Biochemist: The target is ATP-dependent RNA helicase DHX8-like isoform X1 from Hydra vulgaris.

Target sequence: MEELRQLEFLSLLSKVCTELENHLKINDKTLAEFIIMLASKSKTVKGFKSQLYKNGAEFPDSLILNLHRLTKHLHPVCPSKREVSVLY

Starting nanobody: QVQLVESGGGLVQPGGSLRLSCAASGFTFSNYNMNWYRQVPGQGLEWVTSIYKDGTTYYADSVKGRFTVSRDNPKSTVSLQMNSLKPEDTGVYYCMAYRSSFPFSIHWGQGTQVTVSS

Computed backbone of the complex, before any changes:
């Protein structure tokens, strides 16, 4: 279960990084991790946009929609800090 | 208050030149990577060029050798010199400021129109 969660997180992180690269040419893994954390706080695209804007990430709507699609099945709890640190 | 204001757009013939400018205020400009994007109606946003806070530049393949990005940190400006302009360079050009360290920050200008037409 923990190994599957770590693989799923790495896969999601990779997909979020790809979306940032494709839309904005941003190569920032830490930003991608922060986006995933913000996505865990909302289940709607409107709520997700609000969380992004509150935290200074004024993304185009097309990027927000794609990021929401990638993260919409995200559980409300994050992996433990130790597990996330290994994945960095 | 954070503000990015683009200027220098206009109508120009193919083969012509324009120089765009982006004036920034309300943040520590030297801490930001500066970026240019363009958009044609009915199409998505296209990245054009970036100049990082350390001065490193990157260009989309479609503009390499024709466009030159530069920054003036004391004046809080980024400039885009566009030479050998083509009709496909037509679009609204947006300046964007990005700070990669926490807290993250992305700010957009309102855009300046560039039209390349005979």
């Amino acid at each position: 279960m923990e190994e599957l969660r770590q693989l799923e997180f790495l896969s999601l992180l990779s997909k979020v990084c790809t979306e940032l690269e494709n839309h904005l040419k941003i190569n920032d893994k830490t930003l991608a991790e922060f986006i995933i954390m913000l996505a865990s706080k909302s289940k709607t695209v409107k709520g997700f946009k609000s969380q992004l804007y509150k935290n200074g990430a004024e993304f185009p709507d097309s990027l927000i929609l794609n990021l929401h699609r990638l993260t919409k099945h995200l559980h409300p709890v994050c992996p433990s800090k130790r597990e996330v640190s290994v994945l960095y | 208050q954070v503000q990015l204001v683009e200027s220098g757009g206009g109508l120009v013939q193919p083969g012509g030149s324009l120089r765009l400018s982006c004036a920034a205020s309300g943040f520590t400009f030297s801490n930001y990577n500066m970026n240019w994007y363009r958009q044609v109606p009915g199409q998505g946003l296209e990245w054009v060029t970036s100049i990082y806070k350390d001065g490193t530049t990157y260009y989309a393949d479609s503009v390499k050798g024709r466009f030159t990005v530069s920054r003036d940190n004391p004046k809080s400006t980024v400039s885009l010199q566009m030479n050998s302009l083509k009709p496909e360079d037509t679009g609204v050009y947006y300046c964007m400021a990005y700070r990669s360290s926490f807290p993250f920050s992305i700010h957009w200008g309102q855009g300046t129109q560039v039209t390349v037409s005979s």

Structural biologist: All structures and binding outcomes here are computational estimates, and none has been measured.

Biochemist: Numbering sequentially along each chain, what does Y98R/F102L/I106Y do in the nanobody's CDR3?

Structural biologist: Y98 lies against target I26 and L31 and hydrogen-bonds to target D28. F102 meets target F34, while I106 contacts target F59 and forms a backbone-to-backbone hydrogen bond with target G56. The variant is expected to be a far weaker binder. It has no reliable pose, and the edits' effects can't be separated.

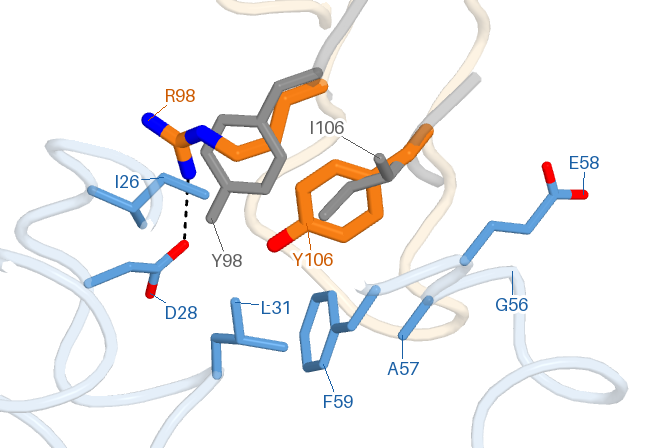
I106Y and Y98R near target I26, D28, L31 and F59, with old side chains gray, new ones orange and target residues blue. Dashes in these pictures mark polar contacts in a single prediction; the discussion ignores those that don't recur across predictions.

Biochemist: What about Y98L/I106L?

Structural biologist: Leucines replace the ring against target I26 and L31 and the isoleucine against target F59. Computed binding goes down sharply, with no dependable placement. Both positions remain hydrophobic, which suggests that shape matters too.

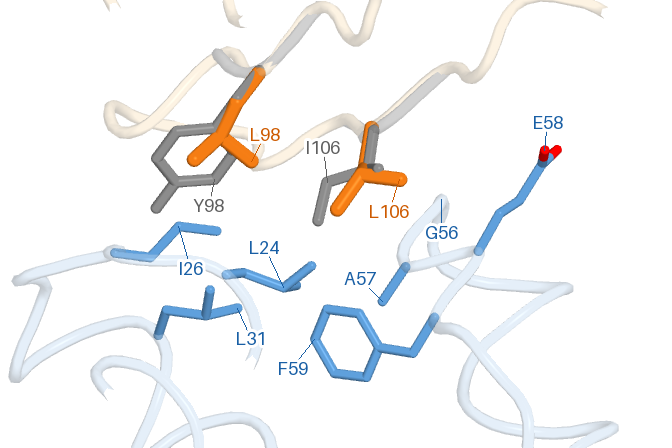
Y98L/I106L laid onto the earlier pose, near target I26, L31 and F59.

Biochemist: And Y98W alone?

Structural biologist: This enlarges the aromatic side chain beside target I26, D28 and L31. Predicted binding is about the same, so the starting design remains the parent sequence. W98 keeps only the contact with target I26, and binder F104 trades target T30 and F34 for A57. Another aromatic seems tolerable here, even without the hydrogen bond.

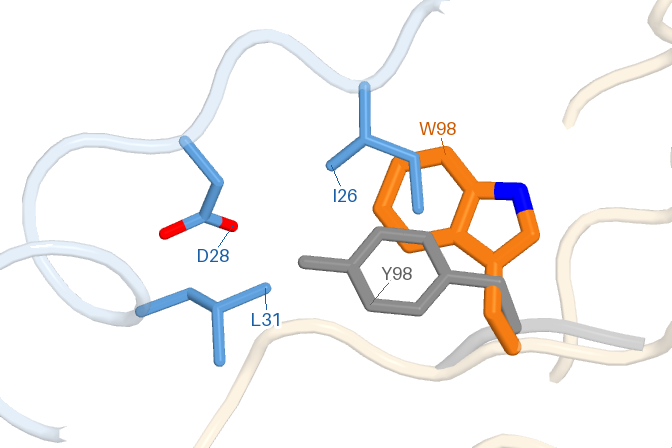
Y98W beside target I26, D28 and L31.

Biochemist: How does Y98D/F102R/F104M fare?

Structural biologist: It replaces the rings of Y98, F102 and F104, the last resting against T30, L31 and F34 on a target helix. The predicted loss is large, and the pose is uncertain. Stripping aromatic cover from a largely nonpolar surface while adding charges is a plausible cause.

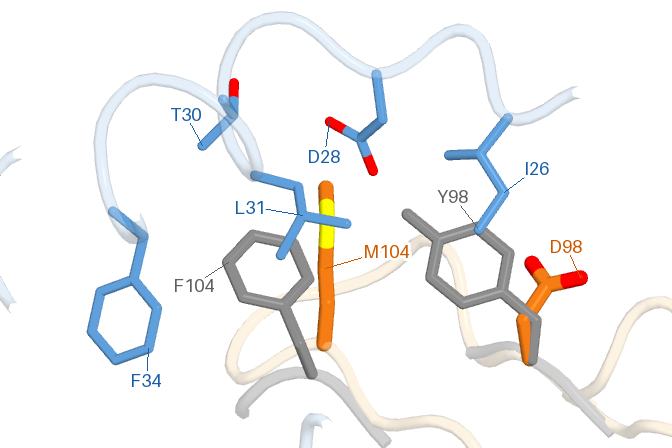
F104M and Y98D overlaid on the earlier pose, near target D28, L31 and F34.

Biochemist: What happens with Y98I/S100D?

Structural biologist: Y98 hydrogen-bonds to target D28, which binder S100 just grazes. This variant comes out far behind in the prediction, without a trustworthy pose. The new aspartate might repel target D28, though losing the ring could be enough.

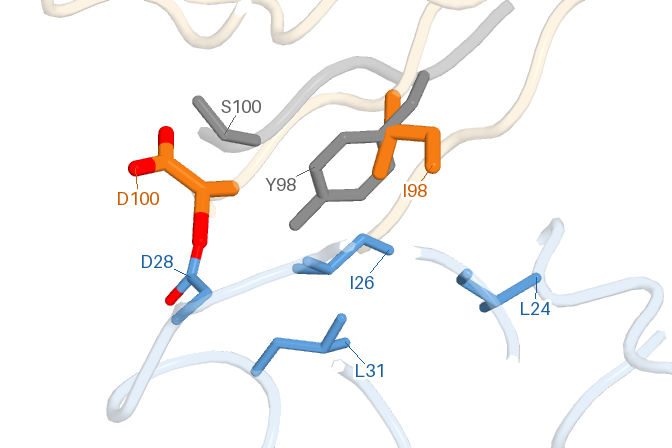
Y98I/S100D near target I26, D28 and L31.

Biochemist: And F102H by itself?

Structural biologist: Histidine replaces the phenylalanine against target F34. Computed binding is essentially unchanged, and the edit isn't kept. H102 instead contacts target L87 and Y88, so the original contact may be dispensable, or the new ones may compensate.

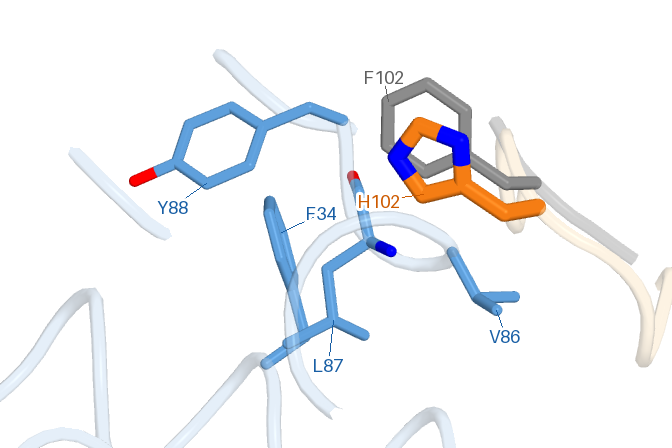
F102H with target F34, L87 and Y88.

Biochemist: What does Y98R/F104Q/S105K do?

Structural biologist: Y98 and F104 both cover target L31, and S105 brushes target G56. These edits are expected to hurt badly. No clear pose emerges, but long polar side chains probably substitute poorly for rings on that hydrophobic patch.

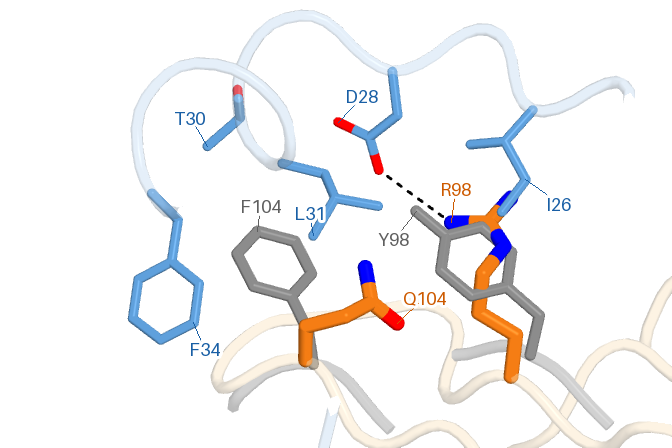
F104Q and Y98R near target I26, D28, L31 and F34.

Biochemist: How about Y98R/S100D/I106P?

Structural biologist: Y98 and S100 sit by target D28, while I106 pairs its backbone with target G56. Computed binding falls steeply, leaving the new contacts unresolved. Proline lacks an amide hydrogen and restricts the backbone, so it could disrupt that pairing, although the other edits may contribute.

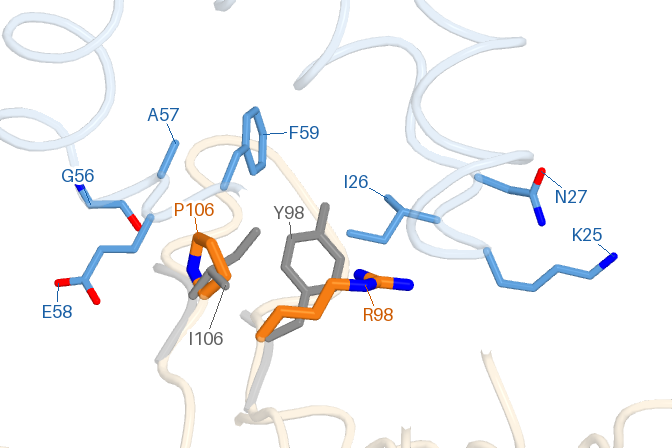
Y98R and I106P superimposed on the earlier pose, near target I26, G56 and F59.

Biochemist: And M96I/F102D?

Structural biologist: M96 makes glancing contact with target I26, and F102 leans on target F34. The result is a large predicted loss with no settled pose. Histidine was tolerated at 102, so the trouble may be aspartate's charge, the missing ring or branching at 96.

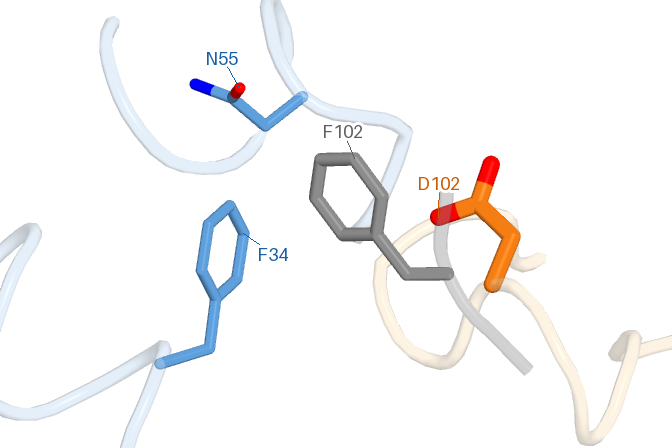
F102D laid onto the earlier pose, beside target F34 and N55.

Biochemist: What about the single edit F104L?

Structural biologist: It removes the ring spanning target T30, L31 and F34. This variant is expected to be a weaker binder, and its placement is uncertain. Leucine is also hydrophobic, so the helix seems to prefer phenylalanine's broader, flatter surface.

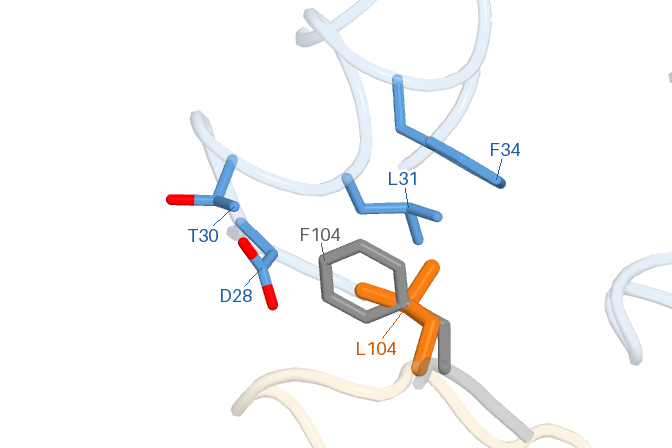
F104L near target T30, L31 and F34.

Biochemist: How does Y98I/S100Q/F104M compare?

Structural biologist: Both rings over target L31 are replaced, along with the serine near target D28. It falls far behind in the prediction. There is no reliable pose to inspect, but the result fits the idea that aliphatic side chains can't stand in for those rings.

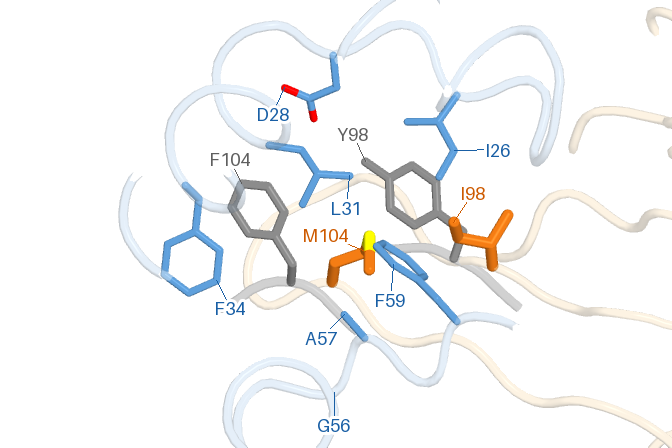
F104M and Y98I near target I26, L31, F34 and F59.

Biochemist: What does S101G do?

Structural biologist: S101 is in CDR3 and has no persistent contact with the target. Computed binding goes up, and this variant becomes the parent sequence. G101 makes no lasting contact either, but neighboring S100 now hydrogen-bonds to target D28. Glycine permits backbone angles that serine disfavors, which may let the loop position S100 better.

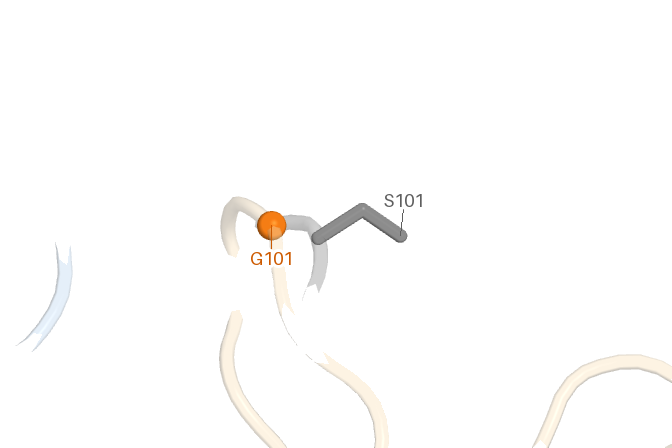
S101G, with no target residue close enough to be drawn.

Biochemist: On that parent sequence, what about Y98F/F102P/S105G?

Structural biologist: Here Y98 rests against target I26, D28 and L31, still hydrogen-bonding to D28. F102 contacts target F34, and S105 skims target G56. The variant comes out ahead in the prediction, and all three edits carry forward. F98 keeps the packing without the hydrogen bond, P102 only grazes target T30, and G105 still skims target G56. The tyrosine hydroxyl therefore looks unnecessary. Proline and glycine may favor a suitable loop shape, but no edit can be credited individually.

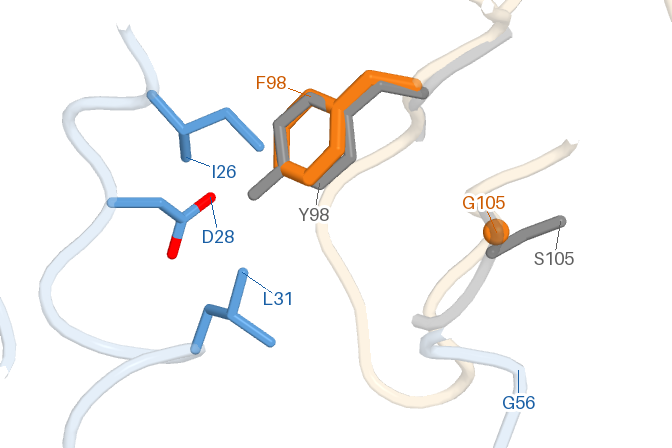
Y98F and S105G near target I26, D28, L31 and G56.

Biochemist: And N33D/Y52H?

Structural biologist: N33 is in CDR1 and Y52 in CDR2, and neither consistently touches the target. The pair gives a predicted gain and joins the parent sequence. Neither new residue makes a stable target contact, so the contacts don't explain this result.

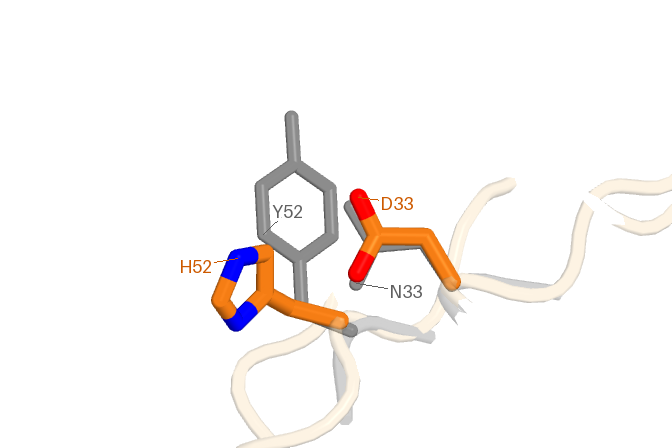
N33D/Y52H, with no target residue near enough to be shown.

Biochemist: What happens with M96S/G101D/F104I?

Structural biologist: In this parent sequence, M96 and G101 lightly touch target I26 and T30, respectively, and F104 covers target T30, L31 and F34. Computed binding drops greatly, with no convincing pose. Losing the ring at 104 and the glycine at 101 could both matter, given the earlier single edits there.

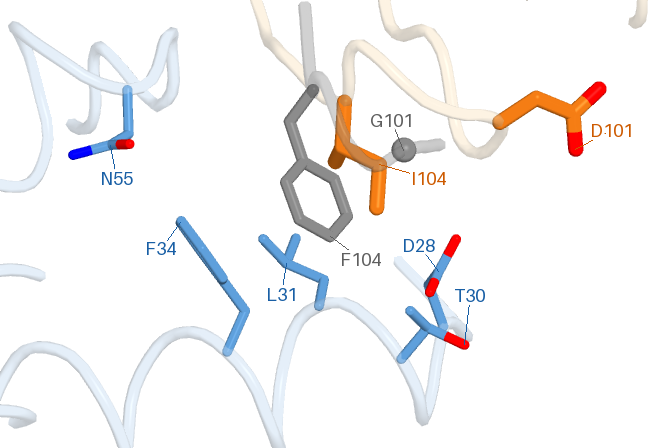
F104I and G101D overlaid on the earlier pose, near target D28, T30, L31 and F34.

Biochemist: How does F98L/F104M/G105F fare?

Structural biologist: F98 and F104 together cover the target patch around I26, L31 and F34, while G105 sits at the edge of target G56. A much weaker binder is expected, and its position is unresolved. Removing both rings is a likely cause, and a new ring at 105 doesn't make up for it.

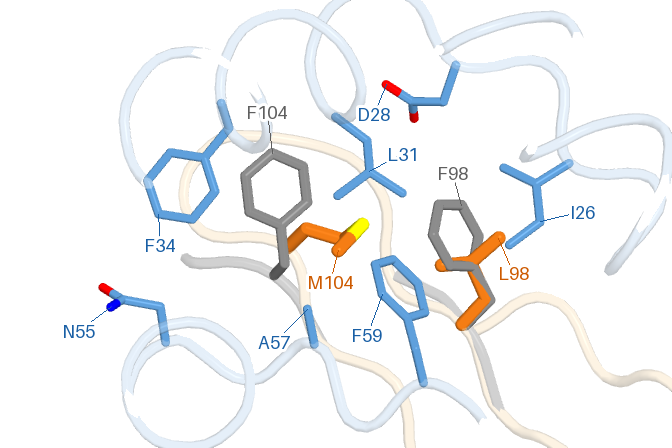
F104M and F98L superimposed on the earlier pose, near target I26, L31 and F34.

Biochemist: And F98R/S100T/P103G?

Structural biologist: F98 lies against target I26, D28 and L31, S100 hydrogen-bonds to target D28, and P103 has no regular target contact. The predicted loss is large, with no dependable pose. Arginine could in principle pair with target D28, yet every variant carrying it at 98 falls far behind in the prediction, always alongside other edits. Here, losing proline might also loosen the loop.

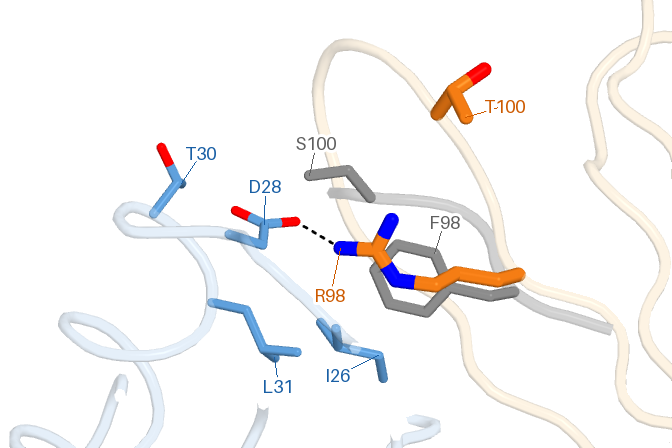
F98R and S100T near target I26, D28, T30 and L31.

Biochemist: Which design comes out best overall?

Structural biologist: The one carrying N33D/Y52H/Y98F/S101G/F102P/S105G. It is expected to be a far stronger binder than the start, though confidence in its modelled interface is moderate.

Final sequence: QVQLVESGGGLVQPGGSLRLSCAASGFTFSNYDMNWYRQVPGQGLEWVTSIHKDGTTYYADSVKGRFTVSRDNPKSTVSLQMNSLKPEDTGVYYCMAFRSGPPFGIHWGQGTQVTVSS

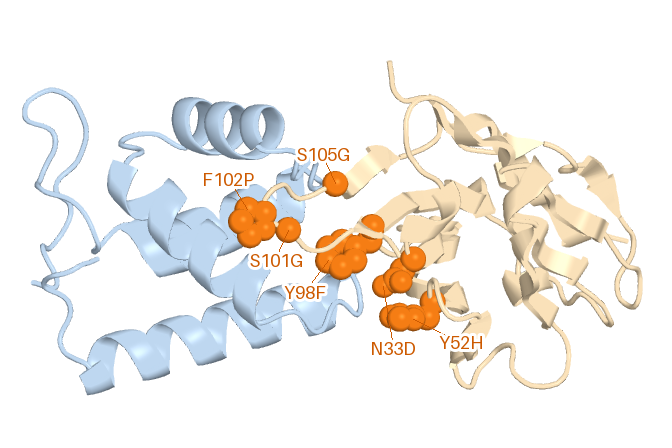
The whole final complex, with the target pale blue, the binder pale orange and side chains that differ from the start as orange spheres.

Biochemist: So what does this target want from a binder?

Structural biologist: The predictions favor aromatic rings at binder positions 98 and 104. F98 covers target I26, D28 and L31, with tyrosine and tryptophan also tolerated in the starting design. F104 covers target T30, L31 and F34, where even leucine brings a predicted loss. Between them, serine at 100 hydrogen-bonds to target D28, apparently helped by glycine at 101. Position 102 needn't be aromatic.

The rest of the modelled interface combines hydrophobic packing with bonds to the target's backbone. Binder I106 pairs with target G56 and contacts target A57 and F59. In the framework, Y37 rests on target L24 and bonds to its backbone, W47 lies against target K25, and W108 covers target L24, E58 and P60 while bonding to the E58 backbone. No variant probes those framework residues. Binder D33 and H52 are favored as a pair, for unclear reasons.

The predictions argue against aliphatic or charged residues at 98 and against losing the ring at 104. Variants with aspartate at 100, 101 or 102, or with I106 replaced, also fare poorly. Apart from F104L, those warnings rest on combined edits, so they are less certain for any one position.